User: The target is an LpdD-like chaperone-like domain-containing protein from Clostridia.

Target sequence: MAGDMIFERELSFSRLTVRLERLGGDWAVLLSGGHSPHIGCTVLAVPRPSLTGDGSLSVTSSVLNVTGHKDERLCRFLAETVCRKKNAVTVCCGGFHEDGITEAQIREVIMAVEEIGGSV

Starting binder: RHFESPDEFFTFARNHPDLREIFNDHGIDIDKVELEHLERDEDKGEYELDLRLPSGTPVILFIDIDPDLQ

Predicted complex (target, then binder):
Amino acid sequence: MAGDMIFERELSFSRLTVRLERLGGDWAVLLSGGHSPHIGCTVLAVPRPSLTGDGSLSVTSSVLNVTGHKDERLCRFLAETVCRKKNAVTVCCGGFHEDGITEAQIREVIMAVEEIGGSV
Amino acid sequence: RHFESPDEFFTFARNHPDLREIFNDHGIDIDKVELEHLERDEDKGEYELDLRLPSGTPVILFIDIDPDLQ
């Protein structure tokens, strides 16, 4: 499919994957990683012209969380980043799940996701 | 503009065409949802709205702070 992209990052303890798929003028993003991958969060991001009239974009997002999961930060960042860069409705779902994940490992995941956002 | 309560925010939003459109963009009927928590984050430049749909489903809506919302 034209415009589809797969980003993979090797972490010290696992692998992180972000898949982008174009759906007409819109985008779907799937975040996965860790030893027990799952869907912890779904985010819809919608672009709007800013009311300042300067040509900038405003993005609004809505979040559905699976109870007990903490993937909102990652999925929201990806959905909003792709939405803003593509000026297009974007959905992101998925998450990163690793039992016993440490604070340092969480920082690795966040940095990888942010680096991928910069590459989109 | 700072809103003192969720009720104050909803009164304002229900009479504001741009805010209604945002709720509609996300498939949310502003006249039928409950706003359980409202947070204004000056550093991120956004409102966080913790909503509960008529079904009971919790949804979080994030809206960029716009000069017209000031």
């Amino acid at each position: 499919m034209a415009g589809d992209m797969i980003f993979e990052r090797e972490l010290s303890f696992s692998r992180l994957t972000v898949r982008l798929e174009r759906l007409g003028g819109d985008w779907a993003v799937l975040l996965s990683g860790g030893h027990s991958p799952h869907i912890g969060c779904t985010v819809l991001a919608v672009p709007r012209p800013s009311l300042t009239g300067d040509g900038s974009l405003s993005v609004t997002s809505s979040v559905l969380n699976v109870t007990g999961h903490k993937d909102e930060r990652l999925c929201r960042f990806l959905a909003e980043t792709v939405c803003r860069k593509k000026n297009a409705v974007t959905v992101c779902c998925g998450g990163f799940h690793e039992d016993g994940i440490t604070e340092a490992q969480i920082r690795e995941v966040i940095m990888a996701v942010e680096e991928i956002g910069g590459s989109v | 503009r700072h809103f003192e309560s969720p009720d104050e925010f909803f009164t304002f939003a229900r009479n504001h065409p741009d805010l209604r459109e945002i709720f509609n963009d996300h498939g949310i009927d502003i006249d039928k949802v409950e706003l359980e928590h409202l947070e204004r984050d000056e550093d991120k430049g956004e409102y966080e709205l913790d909503l509960r749909l008529p079904s009971g489903t919790p949804v979080i809506l994030f809206i960029d702070i716009d000069p017209d919302l000031q």

Expert: All structures and outcomes here come from a predictive model, with no binding measured.

User: What does mutating the binder's Lys32 to Glu do?

Expert: Lys32 sits in a loop without lasting target contact. The mutant is predicted to bind more tightly and becomes the parent, the best design so far, on which new mutations are made and judged. Glu32 also stays off the target, so contacts don't explain the gain.

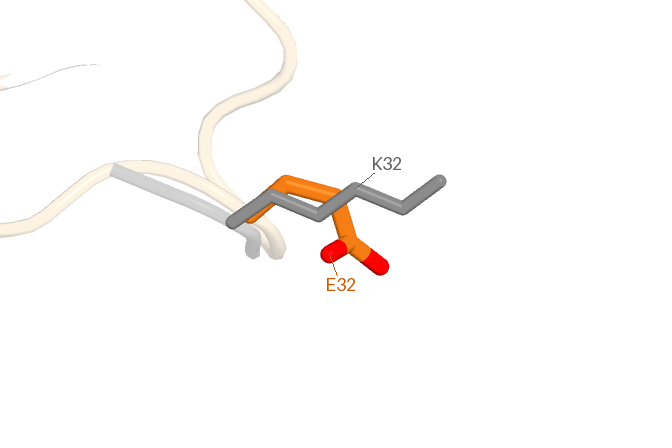
Binder Lys32 to Glu is shown with the old side chain gray and the new orange; target residues, otherwise blue, are too distant to appear. Only one of the repeated predictions is pictured each time, with dashes for its possible hydrogen bonds; the text counts only contacts that most of the models share.

User: What about Glu46 to Asp?

Expert: Glu46, on the binder's second strand, forms a salt bridge with target Arg76. Predicted binding is about the same, so the parent stays. The shorter Asp keeps both the charge and the bridge.

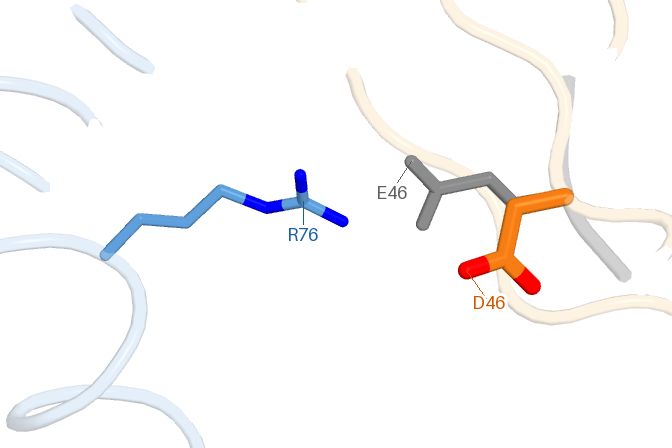
Glu46 to Asp is shown beside target Arg76.

User: And Glu21 to Pro together with Glu46 to Asp?

Expert: Glu21, in the binder's second helix, pairs with target Arg48, as Glu46 does with target Arg76. The computed effect is neutral, and neither mutation is kept. Both new residues only graze their arginines, suggesting that these bridges are dispensable in this parent.

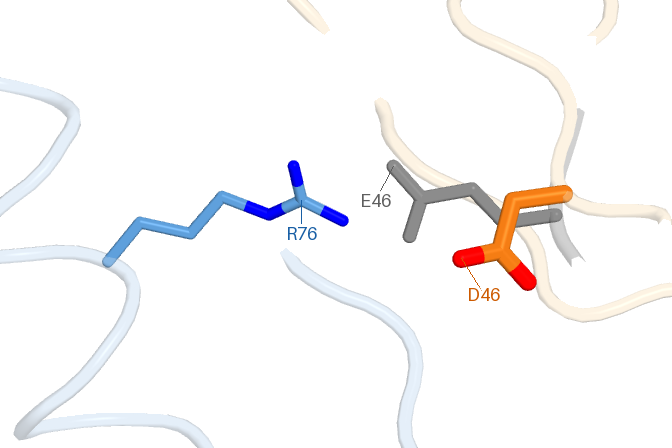
The Glu46 to Asp mutation appears with target Arg76.

User: What if Glu46 goes to Gly?

Expert: This removes the side chain that pairs with target Arg76. Predicted binding hardly moves, and the parent stands. Gly46 loses touch with the target, while binder Asp64 settles against target Ser58. Again the bridge seems to add little.

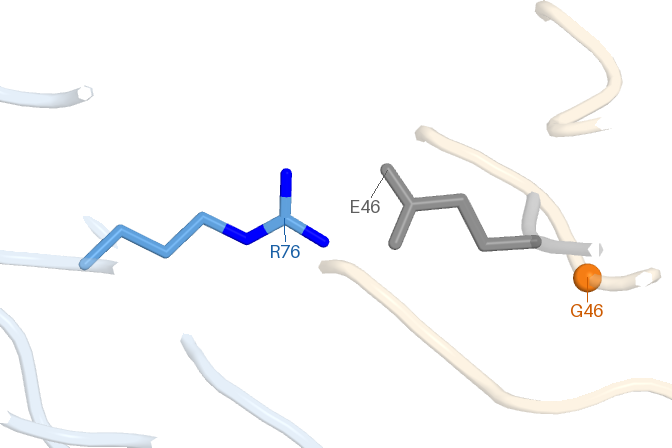
Glu46 to Gly is shown near target Arg76.

User: How about Glu46 to Tyr with Asp66 to Gln?

Expert: Glu46 bridges to target Arg76, while Asp66, in the binder's tail, rests on target Thr52 and hydrogen bonds to its backbone. The pair is computed to be neutral and is dropped. Tyr46 only brushes Arg76, and Gln66 lies against target Leu51 and hydrogen bonds to target Ser58, perhaps an even trade.

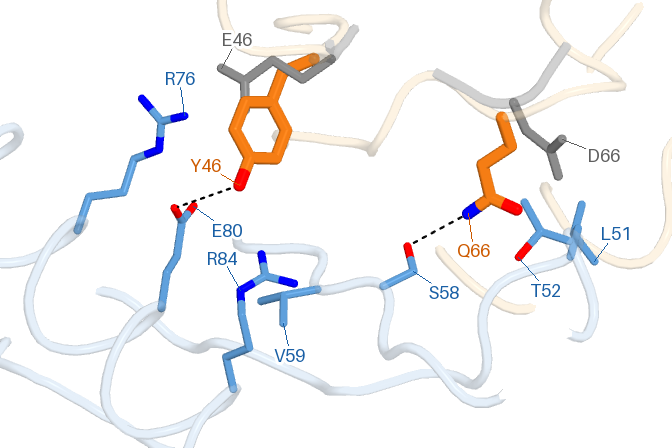
Asp66 to Gln and Glu46 to Tyr appear with target residues including Leu51, Thr52, Ser58 and Arg76.

User: What happens with His26 to Asn and the binder's Leu51 to Phe?

Expert: His26, in the second helix, nestles among target Leu44, Val46, Thr60, Ser61 and Ser62, hydrogen bonding to Thr60 and Ser62. Binder Leu51, on the second strand, has no stable target contact. This mutant is predicted to bind far more weakly and is discarded. Asn26 scarcely reaches that patch, and binder Asp25 comes off target Val46. Asn is probably too small to replace the ring, though Phe51, still off the interface, may share the blame.

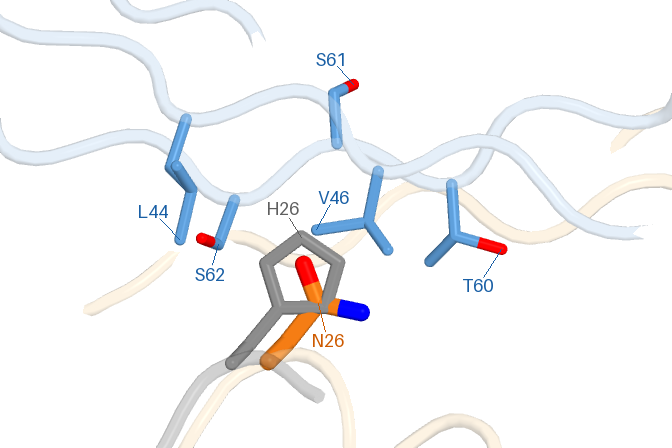
His26 to Asn is shown among target Leu44, Val46, Thr60, Ser61 and Ser62.

User: And His26 to Leu with Phe62 to Tyr?

Expert: His26 fills the patch just described. Phe62, on the third strand, pairs backbones with target Ser61 and leans on target Val63 and Arg76. The combination is computed to be strongly unfavorable, so the parent stays. Leu26 holds only target Val46, and binder Glu21 and Asp25 lose their bridges to target Arg48. Tyr62 keeps the old contacts and adds others, including a hydrogen bond to target Glu72. Losing histidine's flat, hydrogen-bonding ring is thus the likelier cause, although neither mutation is tested alone.

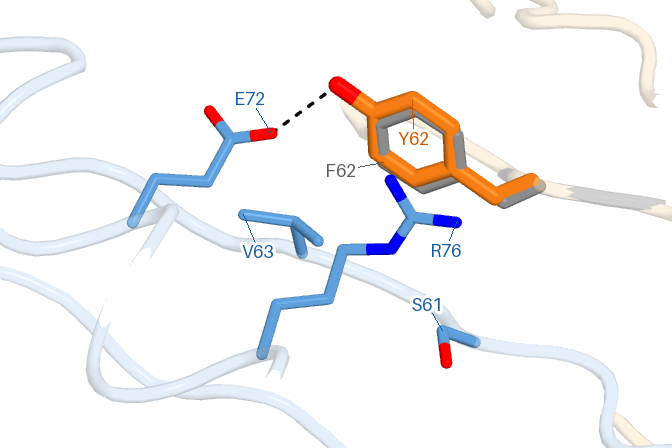
Phe62 to Tyr appears with target Ser61, Val63, Glu72 and Arg76.

User: What does Pro67 to Gln do?

Expert: Pro67, in the tail, just skims target Thr52. Tighter binding is predicted, making this the new parent. Gln67 touches Thr52 just as lightly, so the contacts offer no explanation; removing proline may free the tail's backbone.

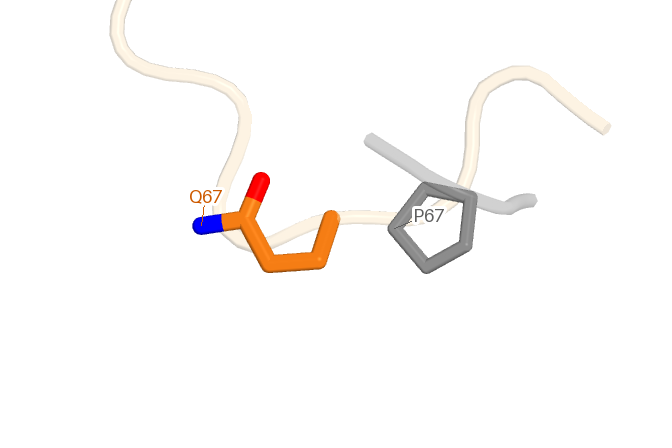
Pro67 to Gln is shown with the old binder overlaid on the new pose and no target residue in range.

User: What about Glu4 to Lys with Asp64 to Pro?

Expert: Glu4 lies in a loop off the interface, while Asp64, on the third strand, makes a backbone hydrogen bond to target Ser58. The pair is computed to be favorable, and both join the parent. Lys4 makes no lasting contact, but Pro64 sits against target Ser58, Val59 and Thr60. Binder Asp66 gains a hydrogen bond to Ser58, and binder Gln67 now bonds to target Arg48 and the backbone of target Pro49. Proline's rigid ring may steer the tail onto the target, though its effect isn't separated from that of Lys4.

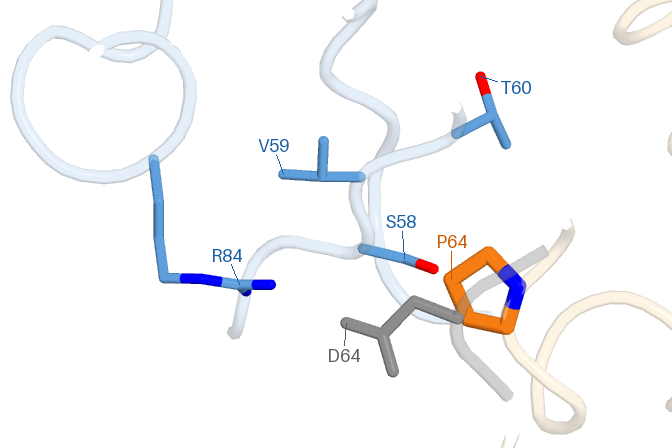
Asp64 to Pro is shown with target Ser58, Val59, Thr60 and Arg84.

User: How does Glu46 to Gln fare in this parent?

Expert: Glu46 still pairs with target Arg76. The mutant is predicted to bind more weakly and is set aside. Gln46 makes a hydrogen bond in place of the salt bridge. Charge may matter more in this parent, but since Gly was tolerated earlier, that explanation is uncertain.

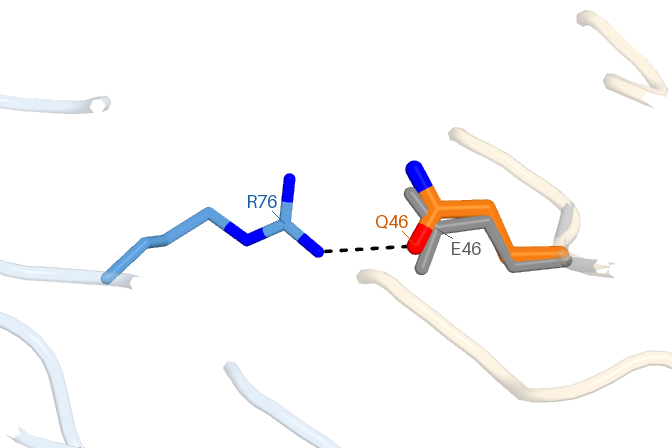
Glu46 to Gln appears next to target Arg76.

User: And Ile22 to Leu with Asp66 to Asn?

Expert: Ile22, in the second helix, rests on target Arg48 and Thr60. Asp66 now lies against target Ser50 and hydrogen bonds to the target's Ser50, Ser58 and Leu51 backbone. Much weaker binding is predicted, and neither mutation is kept. Leu22 retains its packing partners, but Asn66 lets go, binder Gln67 loses its bonds to target Arg48 and Pro49, and binder Asp18 loses its bridge to Arg48. The tail probably depends on Asp66's carboxylate accepting hydrogen bonds, though Leu22 could also disturb Arg48.

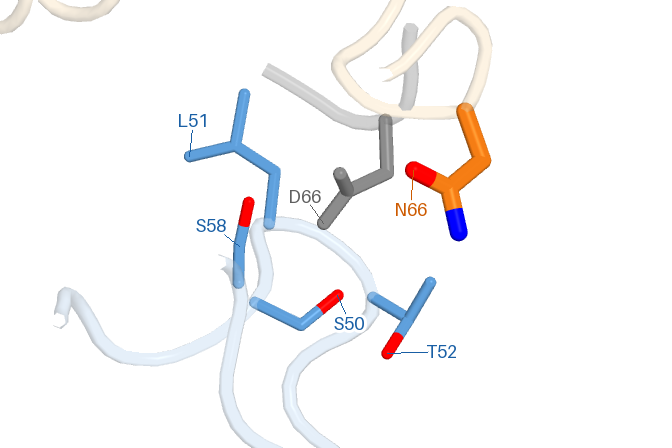
Asp66 to Asn is shown with target Ser50, Leu51, Thr52 and Ser58.

User: What about Ile22 to Asn alone?

Expert: Ile22 presses against target Arg48 and Thr60. The mutation is computed to be unfavorable, so Ile stays. Asn22 keeps only Thr60, and Arg48 loses its links to binder Asp18 and Gln67. Isoleucine's branched, nonpolar shape may hold the arginine where those partners can reach it.

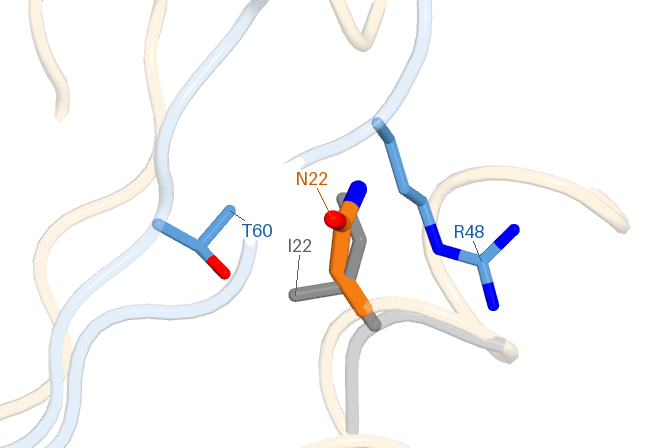
Ile22 to Asn appears with target Arg48 and Thr60.

User: What if Glu32 goes back to Lys?

Expert: Glu32 has no regular partner on the target. Predicted binding is essentially unchanged, and the parent keeps Glu. Lys32 has no partner either, so Glu's earlier advantage doesn't appear to carry over to this parent.

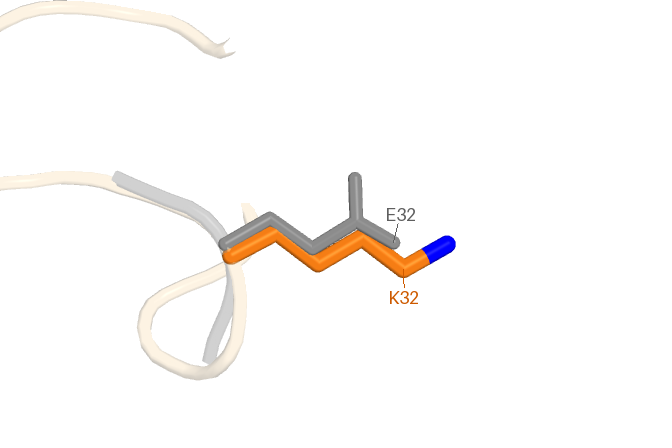
Glu32 to Lys is shown with no target residue near enough to draw.

User: And Asn24 to Ser?

Expert: Asn24 is in the second helix but doesn't engage the target. The mutation is computed to be neutral and isn't adopted. Ser24 also stays clear, which probably explains the tolerance.

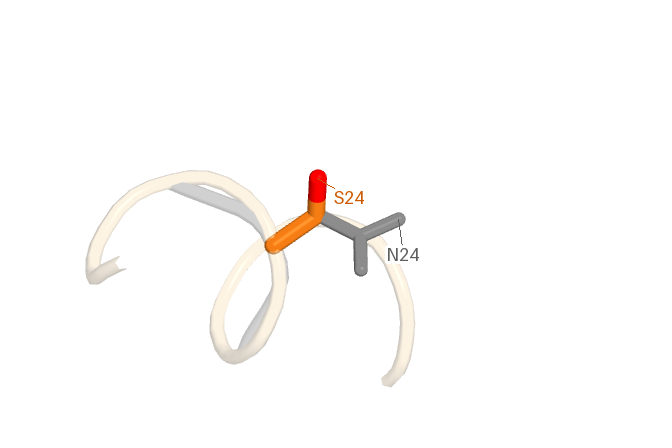
Asn24 to Ser is shown without any nearby target residue.

User: What does Ile60 to Thr do?

Expert: Ile60, on the third strand, hydrogen bonds backbone to backbone with target Val63. The mutant is predicted to bind about as well as the parent, which stays. Thr60 keeps that bond, likely because it needs only the main chain and Thr also suits a strand.

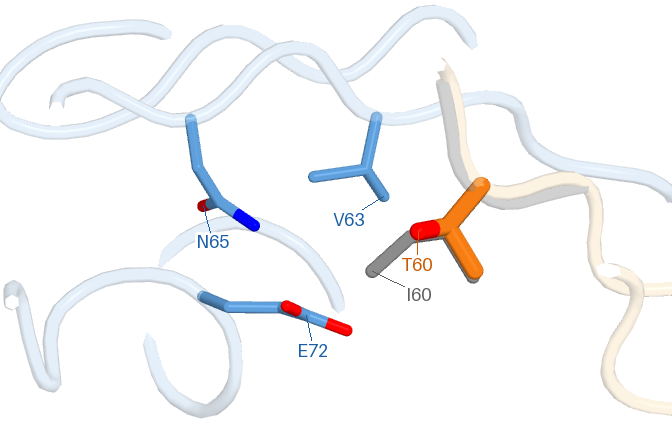
Ile60 to Thr appears with target Val63, Asn65 and Glu72.

User: How about Glu46 to Asp with Gln70 to Trp?

Expert: Glu46 bridges to target Arg76, and Gln70, at the tail's tip, has no settled contact. Together the mutations are computed to be unfavorable and are dropped. Asp46 keeps the bridge and Trp70 finds no partner, but the tail's contacts shift. Packing is lost between binder Glu21, Leu61 and Leu69 and target Arg48, Ser62 and Thr52, respectively. Asp46 was harmless earlier, which hints at Trp70, but the parent has since changed.

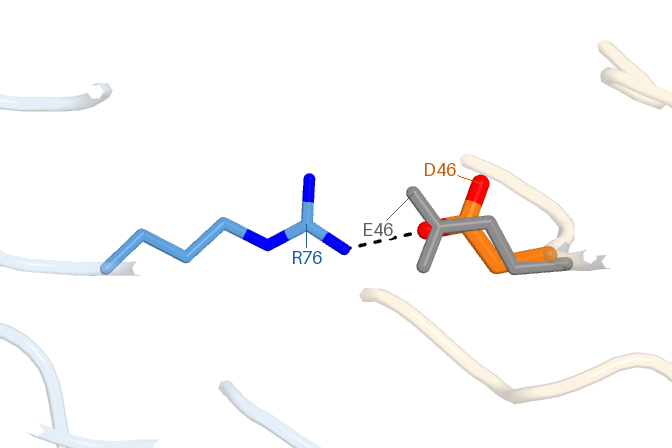
Glu46 to Asp is drawn alongside target Arg76.

User: And Gln67 to Pro with Asp68 to Ser?

Expert: Gln67 lies against target Ser58 and hydrogen bonds to the target's Arg48, Ser58 and Pro49 backbone; neighboring Asp68 has no lasting contact. The prediction is weaker binding, so the parent stands. Pro67 rests on target Thr52 and Ser68 on target Leu51, while binder Asp66 loses its bond to Ser58. The likely cost is that proline cannot replace glutamine's hydrogen bonds, though Ser68 may contribute.

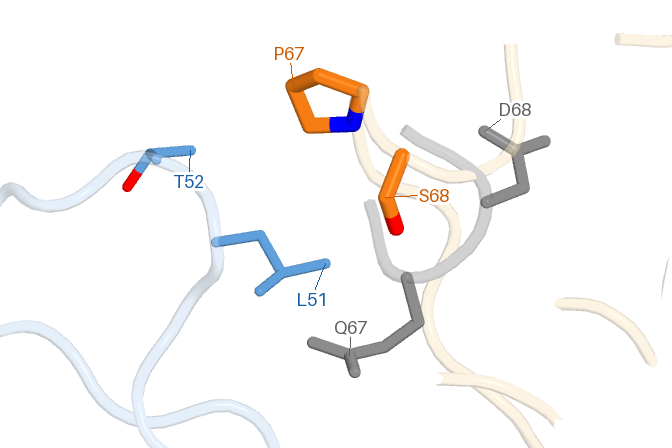
Gln67 to Pro and Asp68 to Ser appear near target Leu51 and Thr52, with the old binder overlaid on the new pose.

User: What about Asp66 to Met?

Expert: Asp66 hydrogen bonds to the target's Ser50, Ser58 and Leu51 backbone. This mutant is predicted to bind more weakly and isn't kept. Met66 merely leans on Leu51. As in the mutant carrying Asn66, binder Asp18 loses its bridge to target Arg48, and binder Gln67 its bonds to target Arg48 and Pro49. This suggests that the short, acidic side chain organizes the surrounding polar network.

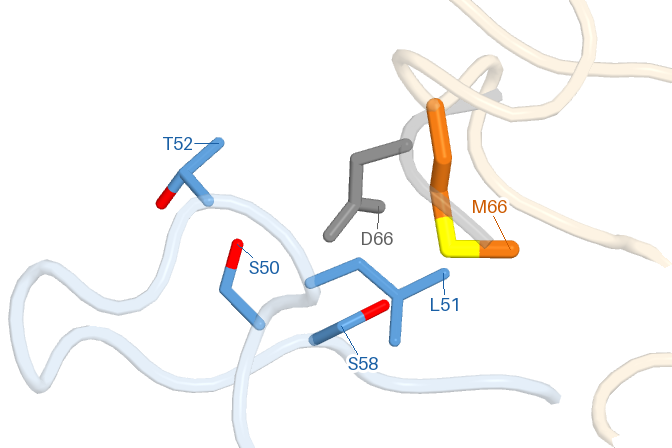
Asp66 to Met is shown among target Ser50, Leu51, Thr52 and Ser58.

User: Which design is best overall?

Expert: It is the parent carrying Glu4 to Lys, Lys32 to Glu, Asp64 to Pro and Pro67 to Gln. It is predicted to bind far more tightly than the starting binder, with a confidently modelled interface.

Its sequence is: RHFKSPDEFFTFARNHPDLREIFNDHGIDIDEVELEHLERDEDKGEYELDLRLPSGTPVILFIPIDQDLQ

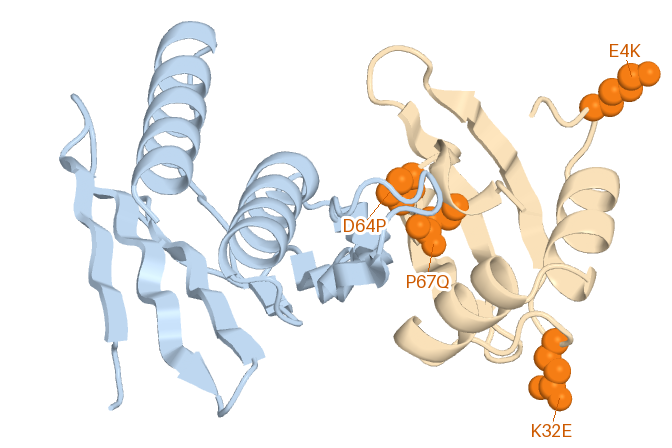
The final complex shows the target in pale blue and the binder in pale orange, with side chains that differ from the start as orange spheres.

User: What does this target want from a binder?

Expert: The predictions favor a helix, a strand and a tail working together. On the binder's helix, they favor His26, whose ring both packs and hydrogen bonds on the target's strands, and Ile22 against target Arg48 and Thr60. The binder's acidic Asp18, Glu21 and Asp25 surround that arginine, though Glu21 looks replaceable.

The binder's third strand pairs with target Ser61 and Val63 through its backbone, with Ile or Thr at position 60 and aromatic Phe62 against target Val63 and Arg76. Beyond it, the favored arrangement is rigid Pro64, then Asp66 and Gln67 hydrogen bonding to the target's Arg48 to Leu51 stretch and Ser58. Glu is the safest choice at binder position 46, although its value varies with the parent.

The predictions argue against Asn at binder position 22 and Met at 66. Judging from paired mutations, they also disfavor Asn or Leu at 26, Asn at 66 and a return to Pro at 67.